The target was an EfeO-type cupredoxin-like domain-containing protein from Kribbella: MATGVVVVGSTPASAHKAGHVSVKSSLKVRPPLLKRPRVRCHESGAIVVITLRNRSRTALHFEVRLSAGEYQEALPVMLLPRGTDSVEFHGVPDGSYLTEVLNDVGEYVADRRFRVSCNAAPAPADHRRTES

The starting antibody Fv, numbered sequentially along each chain, was: VH: EVQLQESGPSLVKPSQTLSLTCSVTGDSITRYNWSWIRKFPGNKLEYMGYINPYGDTYYHPSLKSRISITRDTSKNQHYLQLSSVTTEDTATYYCANYGYGYWGEGTLVTVSA VL: DIVLTQSPATLSVTPGDSVSLSCRASQSVKQMLHWYQQKSHESPRLLIKYASILVSGIPSRFSGSGSGTDFTLSINSVETEDFGMYFCQQSLRFPYTFGGGTKLEIK

Predicted structure:
């Protein structure tokens, strides 16, 4: 039995043609400024403060991730237009860290490497948002 | 306009290695974290692992001895390898950027003797 | 691992009904809880991120609330296109985990 395909005329294939846009609406949002992480040592693990500045004129949401080896924690942050704010990771064990900043479509928009060298016992990070 | 397409075999024999490719168009794979997620029969989802822009990988502990996620930035592709498969690895496999906006269509992989 | 428990497993409704789906975490995930919809033969579609933030392009009849361990997805006046599976997912601590899903089906 042959497989029949009935093509109803006037239904175009979903191959997306380059659209007509007389005004380019795909403005790239400036990436945030990721400041140098600040580390404070405490007996239950380090406190790591990650500060971002939104260089855009719109409020933006970001996810800040902190990872070393298999350790990973993440915190969201919303930044007002041109605003600065921080997130705090608590109980951070010693290690060589990558800070990653993702925007609200998962694009990787900033990063920094840093070290925690406090000799603090490892503990799950305990989050606290700071405002500046 | 990032688009993802999984490719690889749909049937794998027990004890073999499952190998899948995620081909990415519309942007460089070095701009995102890239994940593999699978959906078992019965609608159970498992986050298998991901690879970040530096090539660091993070794997589900239950898979750590059998899984490898790698990439080739010149081909704009990332890969899943899962060794020593059993019938319990039968699932639909998805590549995605970490949870936010770009998912592949998924590919069913059946592990059958 | 952080276990996410969704209830009910199945919810049978008539279009026009308003519904709430529950996701409970075994330990606090703060606001790092996301909701997905998956219809038959489709990829998951992100609806709500960070517990309460509606994704661009998602209808406003969807909303999310909660923090810590108890989370709710609400659909105000269910439409026929809303039937399918709904999953919660946490991203606070690796391995990231999904709930078992709630099937929203027509009564």
């Amino acid at each position: 039995m042959a497989t029949g395909v009935v093509v109803v005329g006037s239904t175009p294939a979903s191959a997306h043609k380059a659209g007509h846009v007389s005004v380019k609406s795909s403005l790239k949002v400036r990436p945030p400024l990721l400041k140098r992480p600040r580390v404070r040592c405490h007996e239950s693990g380090a406190i790591v403060v990650i500060t971002l500045r939104n260089r855009s004129r719109t409020a933006l949401h970001f996810e800040v991730r902190l990872s070393a080896g298999e350790y990973q924690e993440a915190l969201p942050v919303m930044l007002l237009p041109r605003g600065t704010d921080s997130v705090e990771f608590h109980g951070v064990p010693d290690g060589s860290y990558l800070t990653e900043v993702l925007n609200d479509v998962g694009e990787y928009v900033a990063d920094r490497r840093f070290r925690v060298s406090c000799n603090a016992a490892p503990a799950p990070a305990d989050h606290r948002r700071t405002e500046s | 306009e990032v688009q993802l397409q999984e490719s690889g075999p749909s049937l794998v024999k027990p004890s073999q290695t499952l190998s899948l490719t995620c081909s990415v168009t519309g942007d460089s794979i070095t701009r995102y974290n890239w994940s593999w997620i699978r959906k078992f029969p019965g609608n159970k989802l498992e986050y298998m692992g991901y690879i970040n822009p530096y090539g660091d990988t993070y794997y589900h502990p239950s898979l750590k001895s059998r899984i490898s996620i790698t990439r080739d930035t010149s081909k704009n592709q990332h890969y899943l390898q899962l060794s020593s498969v059993t019938t319990e690895d039968t699932a639909t496999y998805y590549c995605a950027n970490y949870g936010y906006g770009y998912w592949g269509e998924g590919t069913l992989v059946t592990v059958s003797a | 691992d952080i276990v996410l428990t969704q209830s009910p497993a199945t919810l049978s409704v008539t279009p026009g009904d308003s519904v709430s789906l529950s996701c409970r975490a075994s330990q606090s995930v703060k606001q790092m809880l996301h909701w997905y919809q998956q219809k038959s033969h489709e990829s998951p579609r992100l609806l709500i991120k960070y517990a309460s933030i509606l994704v661009s392009g998602i209808p406003s009849r969807f909303s999310g609330s909660g923090s810590g361990t108890d989370f709710t997805l609400s659909i105000n006046s269910v439409e026929t296109e809303d039937f399918g599976m709904y999953f919660c997912q946490q991203s606070l601590r690796f391995p990231y985990t999904f709930g078992g899903g709630t099937k929203l089906e027509i009564k």

All structures and binding effects were computed, and only experiments could confirm them.

## Variant 1: VH Y100L

VH Y100L, in CDR-H3, was predicted to be harmless but no improvement. The tyrosine had hydrogen-bonded to target Glu63, whereas leucine made no lasting contact, so that bond appeared dispensable. The starting design remained the baseline.

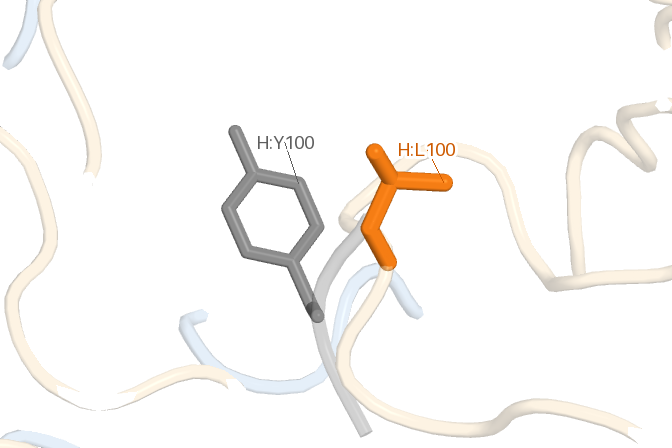
VH Y100L is shown with the old binder overlaid on the new pose, the old side chain gray and the new orange; target residues, blue in close-ups, are too distant to appear. The close-ups each come from a single predicted structure, whose polar contacts are dashed; the discussion ignores those that don't recur across predictions.

## Variant 2: VL Y50K and I53L

Pairing VL Y50K with I53L in CDR-L2 was predicted to be neutral, and neither was kept. VL Lys50 still touched target Pro76 but exchanged the tyrosine's contacts with target Glu63 for a hydrogen bond to the Phe62 backbone. VL Leu53 rested against target His61, as isoleucine had.

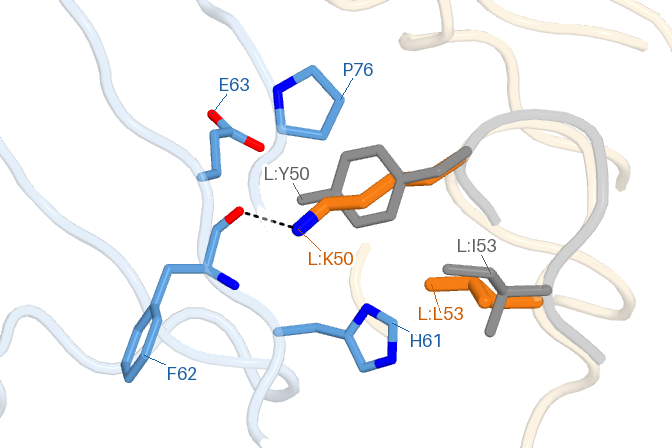
VL Y50K and I53L are shown with target His61, Phe62, Glu63 and Pro76.

## Variant 3: VH N97S and Y98F

The CDR-H3 substitutions VH N97S and Y98F were together predicted to be harmful. VH Asn97 had hydrogen-bonded to the target Val105 backbone, while VH Tyr98 had bonded to target Arg65 and packed against it and Leu102. Losing the tyrosine hydroxyl may have mattered, but no reliable pose emerged and the two effects could not be separated.

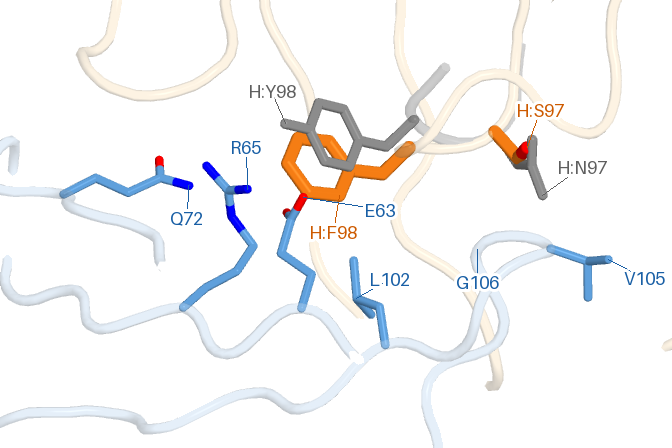
VH N97S and Y98F are overlaid on the earlier pose, near target Arg65, Leu102 and Val105.

## Variant 4: VH R31K and N33I

VH R31K with N33I, both in CDR-H1, was predicted to be strongly helpful and became the baseline. VH Asn33 had only grazed the target, whereas isoleucine packed against target Arg65, Leu102 and Tyr108, whose hydrocarbon portions probably suited a nonpolar partner. VH Lys31 kept the packing against target Glu107 and the backbone hydrogen bond with Tyr108, but lacked arginine's salt bridge to Glu107. This variant alone could not apportion the gain.

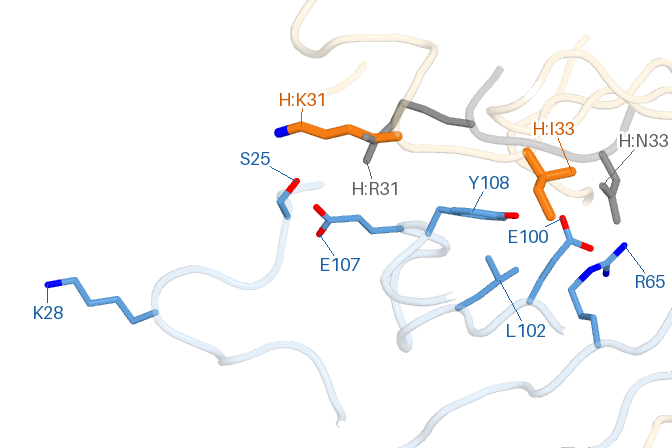
VH R31K and N33I are shown with target Arg65, Leu102, Glu107 and Tyr108.

## Variant 5: VL M32F

In CDR-L1, VL M32F was predicted to be very harmful. Methionine had fitted against target Glu63, Ala74, Leu75 and Pro76. A rigid ring may have been too bulky there, although the variant could not be placed on the target with confidence.

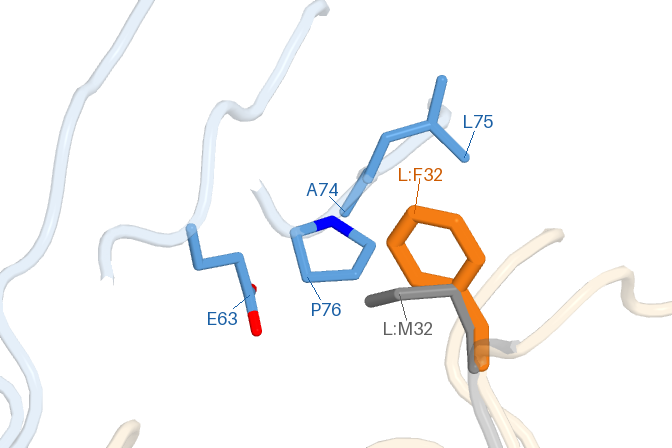
VL M32F is overlaid on the earlier pose, beside target Glu63, Ala74, Leu75 and Pro76.

## Variant 6: VH Y98R

A harmful effect was predicted for VH Y98R. In the baseline, this CDR-H3 tyrosine hydrogen-bonded to target Glu63 and Arg65 and packed against both and Leu102. Arginine formed a salt bridge with Glu63 but lost Leu102 and brought positive charge close to Arg65. Repulsion and reduced packing plausibly outweighed the new bridge.

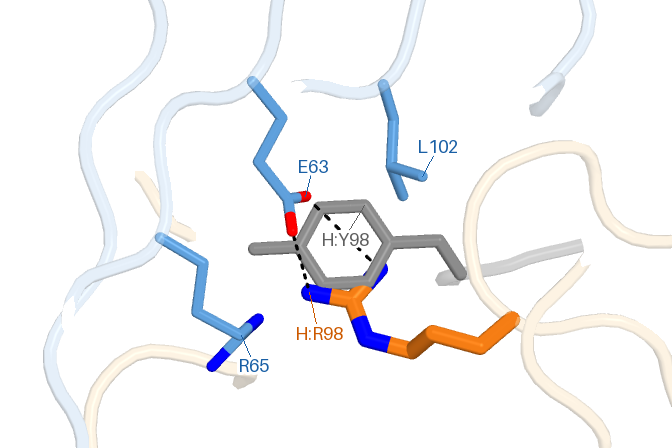
VH Y98R is shown with target Glu63, Arg65 and Leu102.

## Variant 7: VL Y50S

VL Y50S was predicted to be harmless, without displacing the baseline. Serine retained contact with target Pro76 but lost the hydrogen bond and packing with Glu63, while contacts elsewhere were both gained and lost. As in variant 2, this CDR-L2 position seemed not to need a ring.

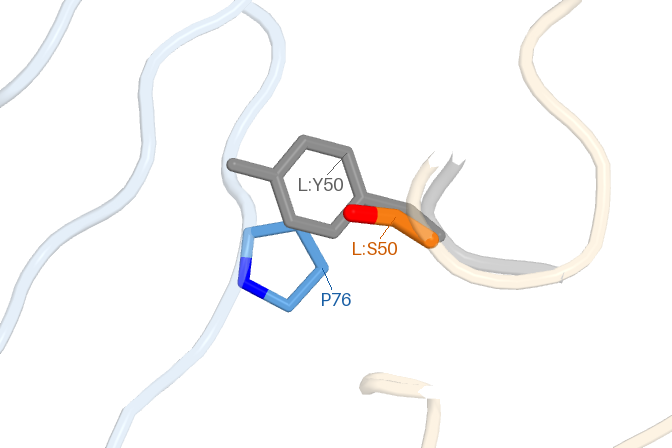
VL Y50S is shown beside target Pro76.

## Variant 8: VL L92N

The CDR-L3 substitution VL L92N was predicted to be helpful and was carried forward. Leucine had hydrogen-bonded to target Ala74 backbone to backbone. Asparagine preserved that bond and also reached the Ala74 backbone with its side chain, suggesting that an amide suited the exposed polar groups of this strand.

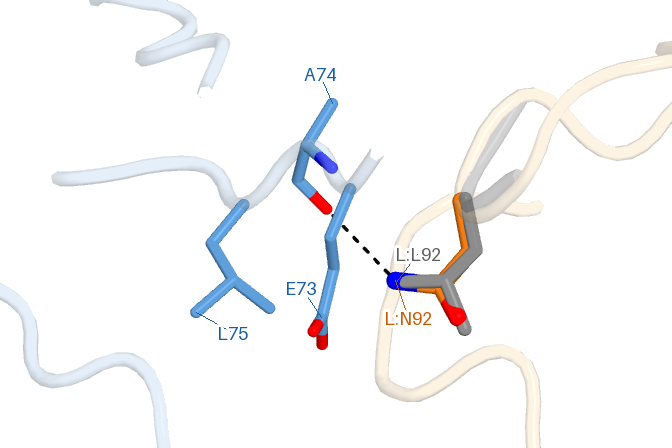
VL L92N is shown with target Glu73, Ala74 and Leu75.

## Variant 9: VH I33T

VH I33T, in CDR-H1, was predicted to be severely harmful. Threonine replaced the packing against target Arg65, Leu102 and Tyr108 with a hydrogen bond to Tyr108, and VH Tyr98 lost its bond to target Arg65. The smaller, polar side chain apparently could not compensate for the lost hydrophobic contact.

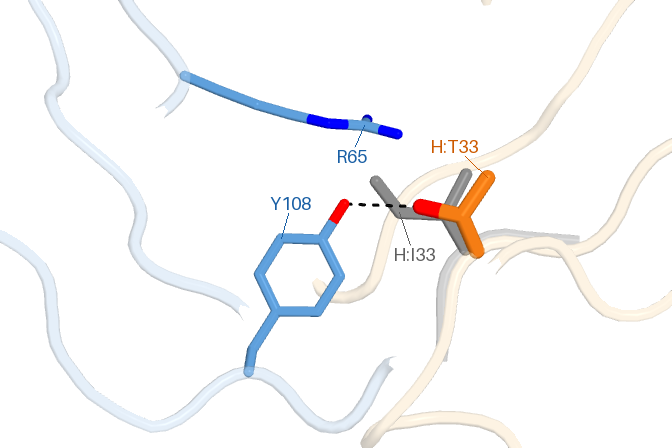
VH I33T is shown with target Arg65 and Tyr108.

## Variant 10: VH I33N

The reversion VH I33N was predicted to be harmful. Asparagine gave up isoleucine's packing and again only skimmed target Arg65, Glu100, Leu102 and Tyr108. Because VH Lys31 remained, this isolated a benefit from VH Ile33. The contacts did not clearly explain why threonine had cost more.

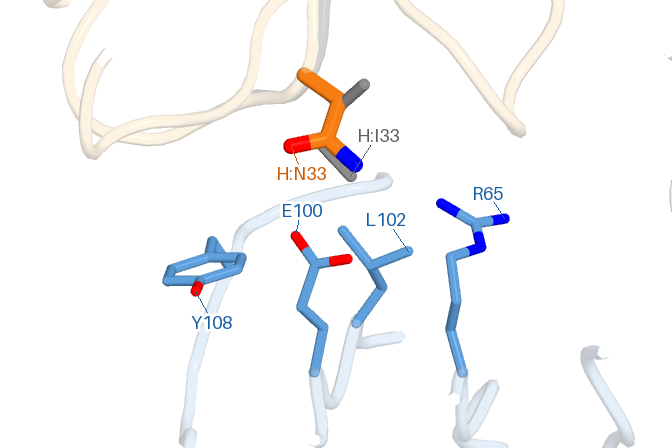
VH I33N is shown with target Arg65, Glu100, Leu102 and Tyr108.

## Variant 11: VH Y102E

The prediction for VH Y102E, in CDR-H3, was neutral, and the baseline stood. Tyrosine had made no persistent target contact. Glutamate touched target Val23 in a shifted pose, while VL Gln31 lost contact with target Pro76.

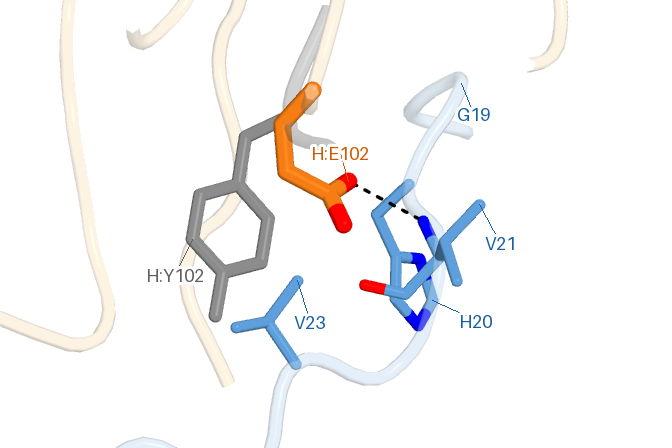
VH Y102E is shown with target Gly19, His20, Val21 and Val23.

## Variant 12: VL S56D

VL S56D, in CDR-L2, was predicted to be harmless but offered no gain. Neither serine nor aspartate engaged the target steadily, which probably explained why the added charge mattered little.

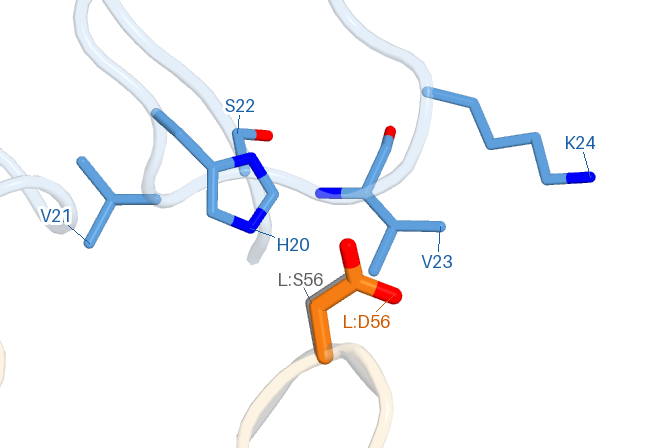
VL S56D is shown with target residues His20 through Lys24.

## Variant 13: VL M32Q

For VL M32Q, the predicted effect was very harmful. Glutamine hydrogen-bonded to target Glu63 and still touched Ala74 and Leu75, but lost methionine's packing against Glu63 and Pro76. Since the two side chains are similar in length, this CDR-L1 site appeared to need nonpolar character as well as fit.

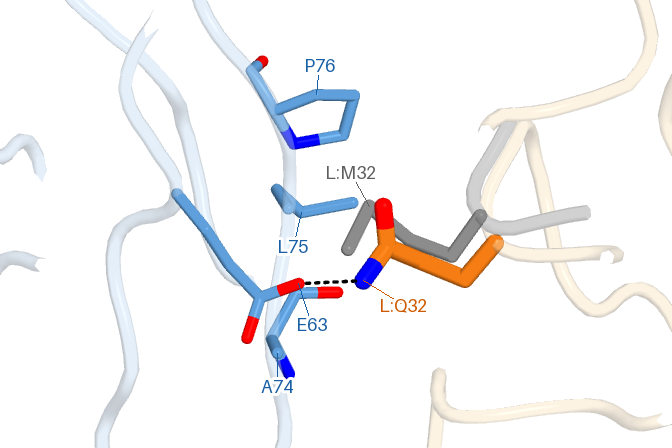
VL M32Q is shown with target Glu63, Ala74, Leu75 and Pro76.

## Variant 14: VL F94A

VL F94A, in CDR-L3, was predicted to be helpful and joined the baseline. Alanine packed against target Gln72, as phenylalanine had, and added a backbone-to-backbone hydrogen bond with it. In the shifted pose, VH Tyr50 gained packing against target Arg65, and VH Asp56 formed a salt bridge with target Arg113. Removing the ring may have let the loop settle closer to the strand.

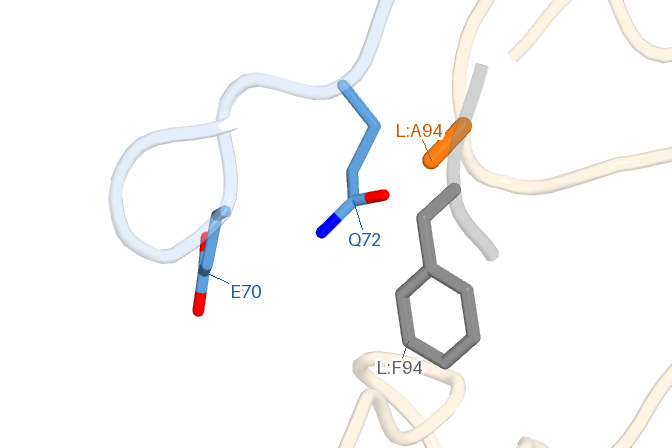
VL F94A is shown with target Glu70 and Gln72.

## Variant 15: VL R93K

The neighbouring substitution VL R93K was predicted to be harmless and was not adopted. Lysine lay against target Glu73 without reproducing arginine's salt bridge, suggesting that the bridge contributed little.

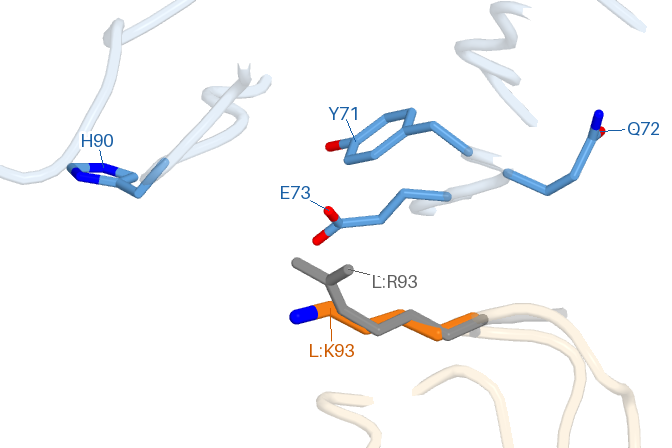
VL R93K is shown with target Tyr71, Gln72, Glu73 and His90.

## Variant 16: VH Y102E and VL M32R

Combining VH Y102E with VL M32R was predicted to be strongly harmful. VH position 102 made no stable contact before or after. VL Arg32 formed a salt bridge with target Glu73 but kept only Leu75 among methionine's partners, and VL Asn92 lost its backbone pairing with target Ala74. Because VH Y102E had been neutral on an earlier baseline, VL M32R was the likelier cause.

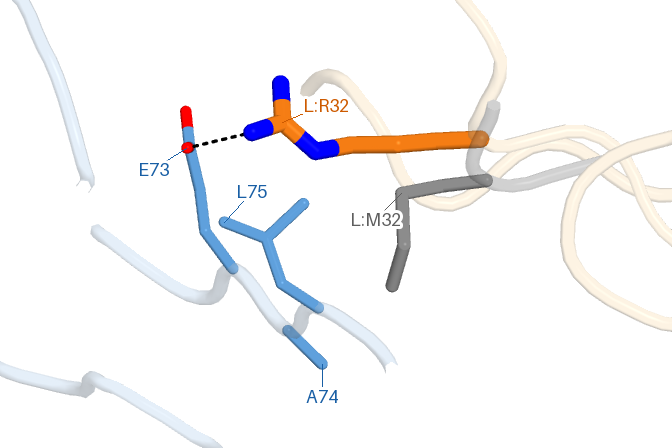
VL M32R is shown with target Glu73, Ala74 and Leu75.

## Final design and target preferences

The best design was variant 14, carrying VH R31K and N33I with VL L92N and F94A: VH: EVQLQESGPSLVKPSQTLSLTCSVTGDSITKYIWSWIRKFPGNKLEYMGYINPYGDTYYHPSLKSRISITRDTSKNQHYLQLSSVTTEDTATYYCANYGYGYWGEGTLVTVSA VL: DIVLTQSPATLSVTPGDSVSLSCRASQSVKQMLHWYQQKSHESPRLLIKYASILVSGIPSRFSGSGSGTDFTLSINSVETEDFGMYFCQQSNRAPYTFGGGTKLEIK

It was predicted to be a large improvement on the starting Fv, and its interface was modelled with confidence.

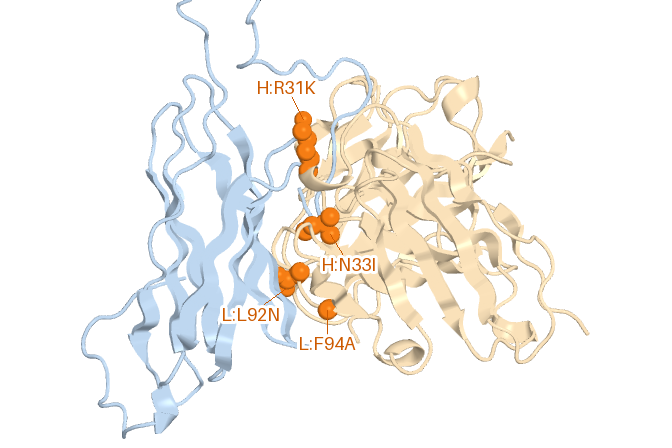
The final complex is shown with the target pale blue, the binder pale orange and side chains that differ from the start as orange spheres.

The predictions favored close packing against the target's strands: a nonpolar isoleucine at VH 33 against target Arg65, Leu102 and the loop residue Tyr108, and a flexible, nonpolar methionine at VL 32 against target Glu63 and Ala74 through Pro76. At VH 98 they favored tyrosine, which offered both a ring and a hydroxyl near target Glu63 and Arg65. In CDR-L3, an amide at VL 92 and a small residue at VL 94 were preferred, apparently supporting hydrogen bonds to the target backbone at Ala74 and Gln72.

VH 100 and 102 and VL 50, 53, 56 and 93 tolerated the replacements tried. The predictions argued against polar residues at VH 33, aromatic, polar or charged replacements at VL 32, and positive charge at VH 98. At those three positions, a new hydrogen bond or salt bridge never made up for lost packing.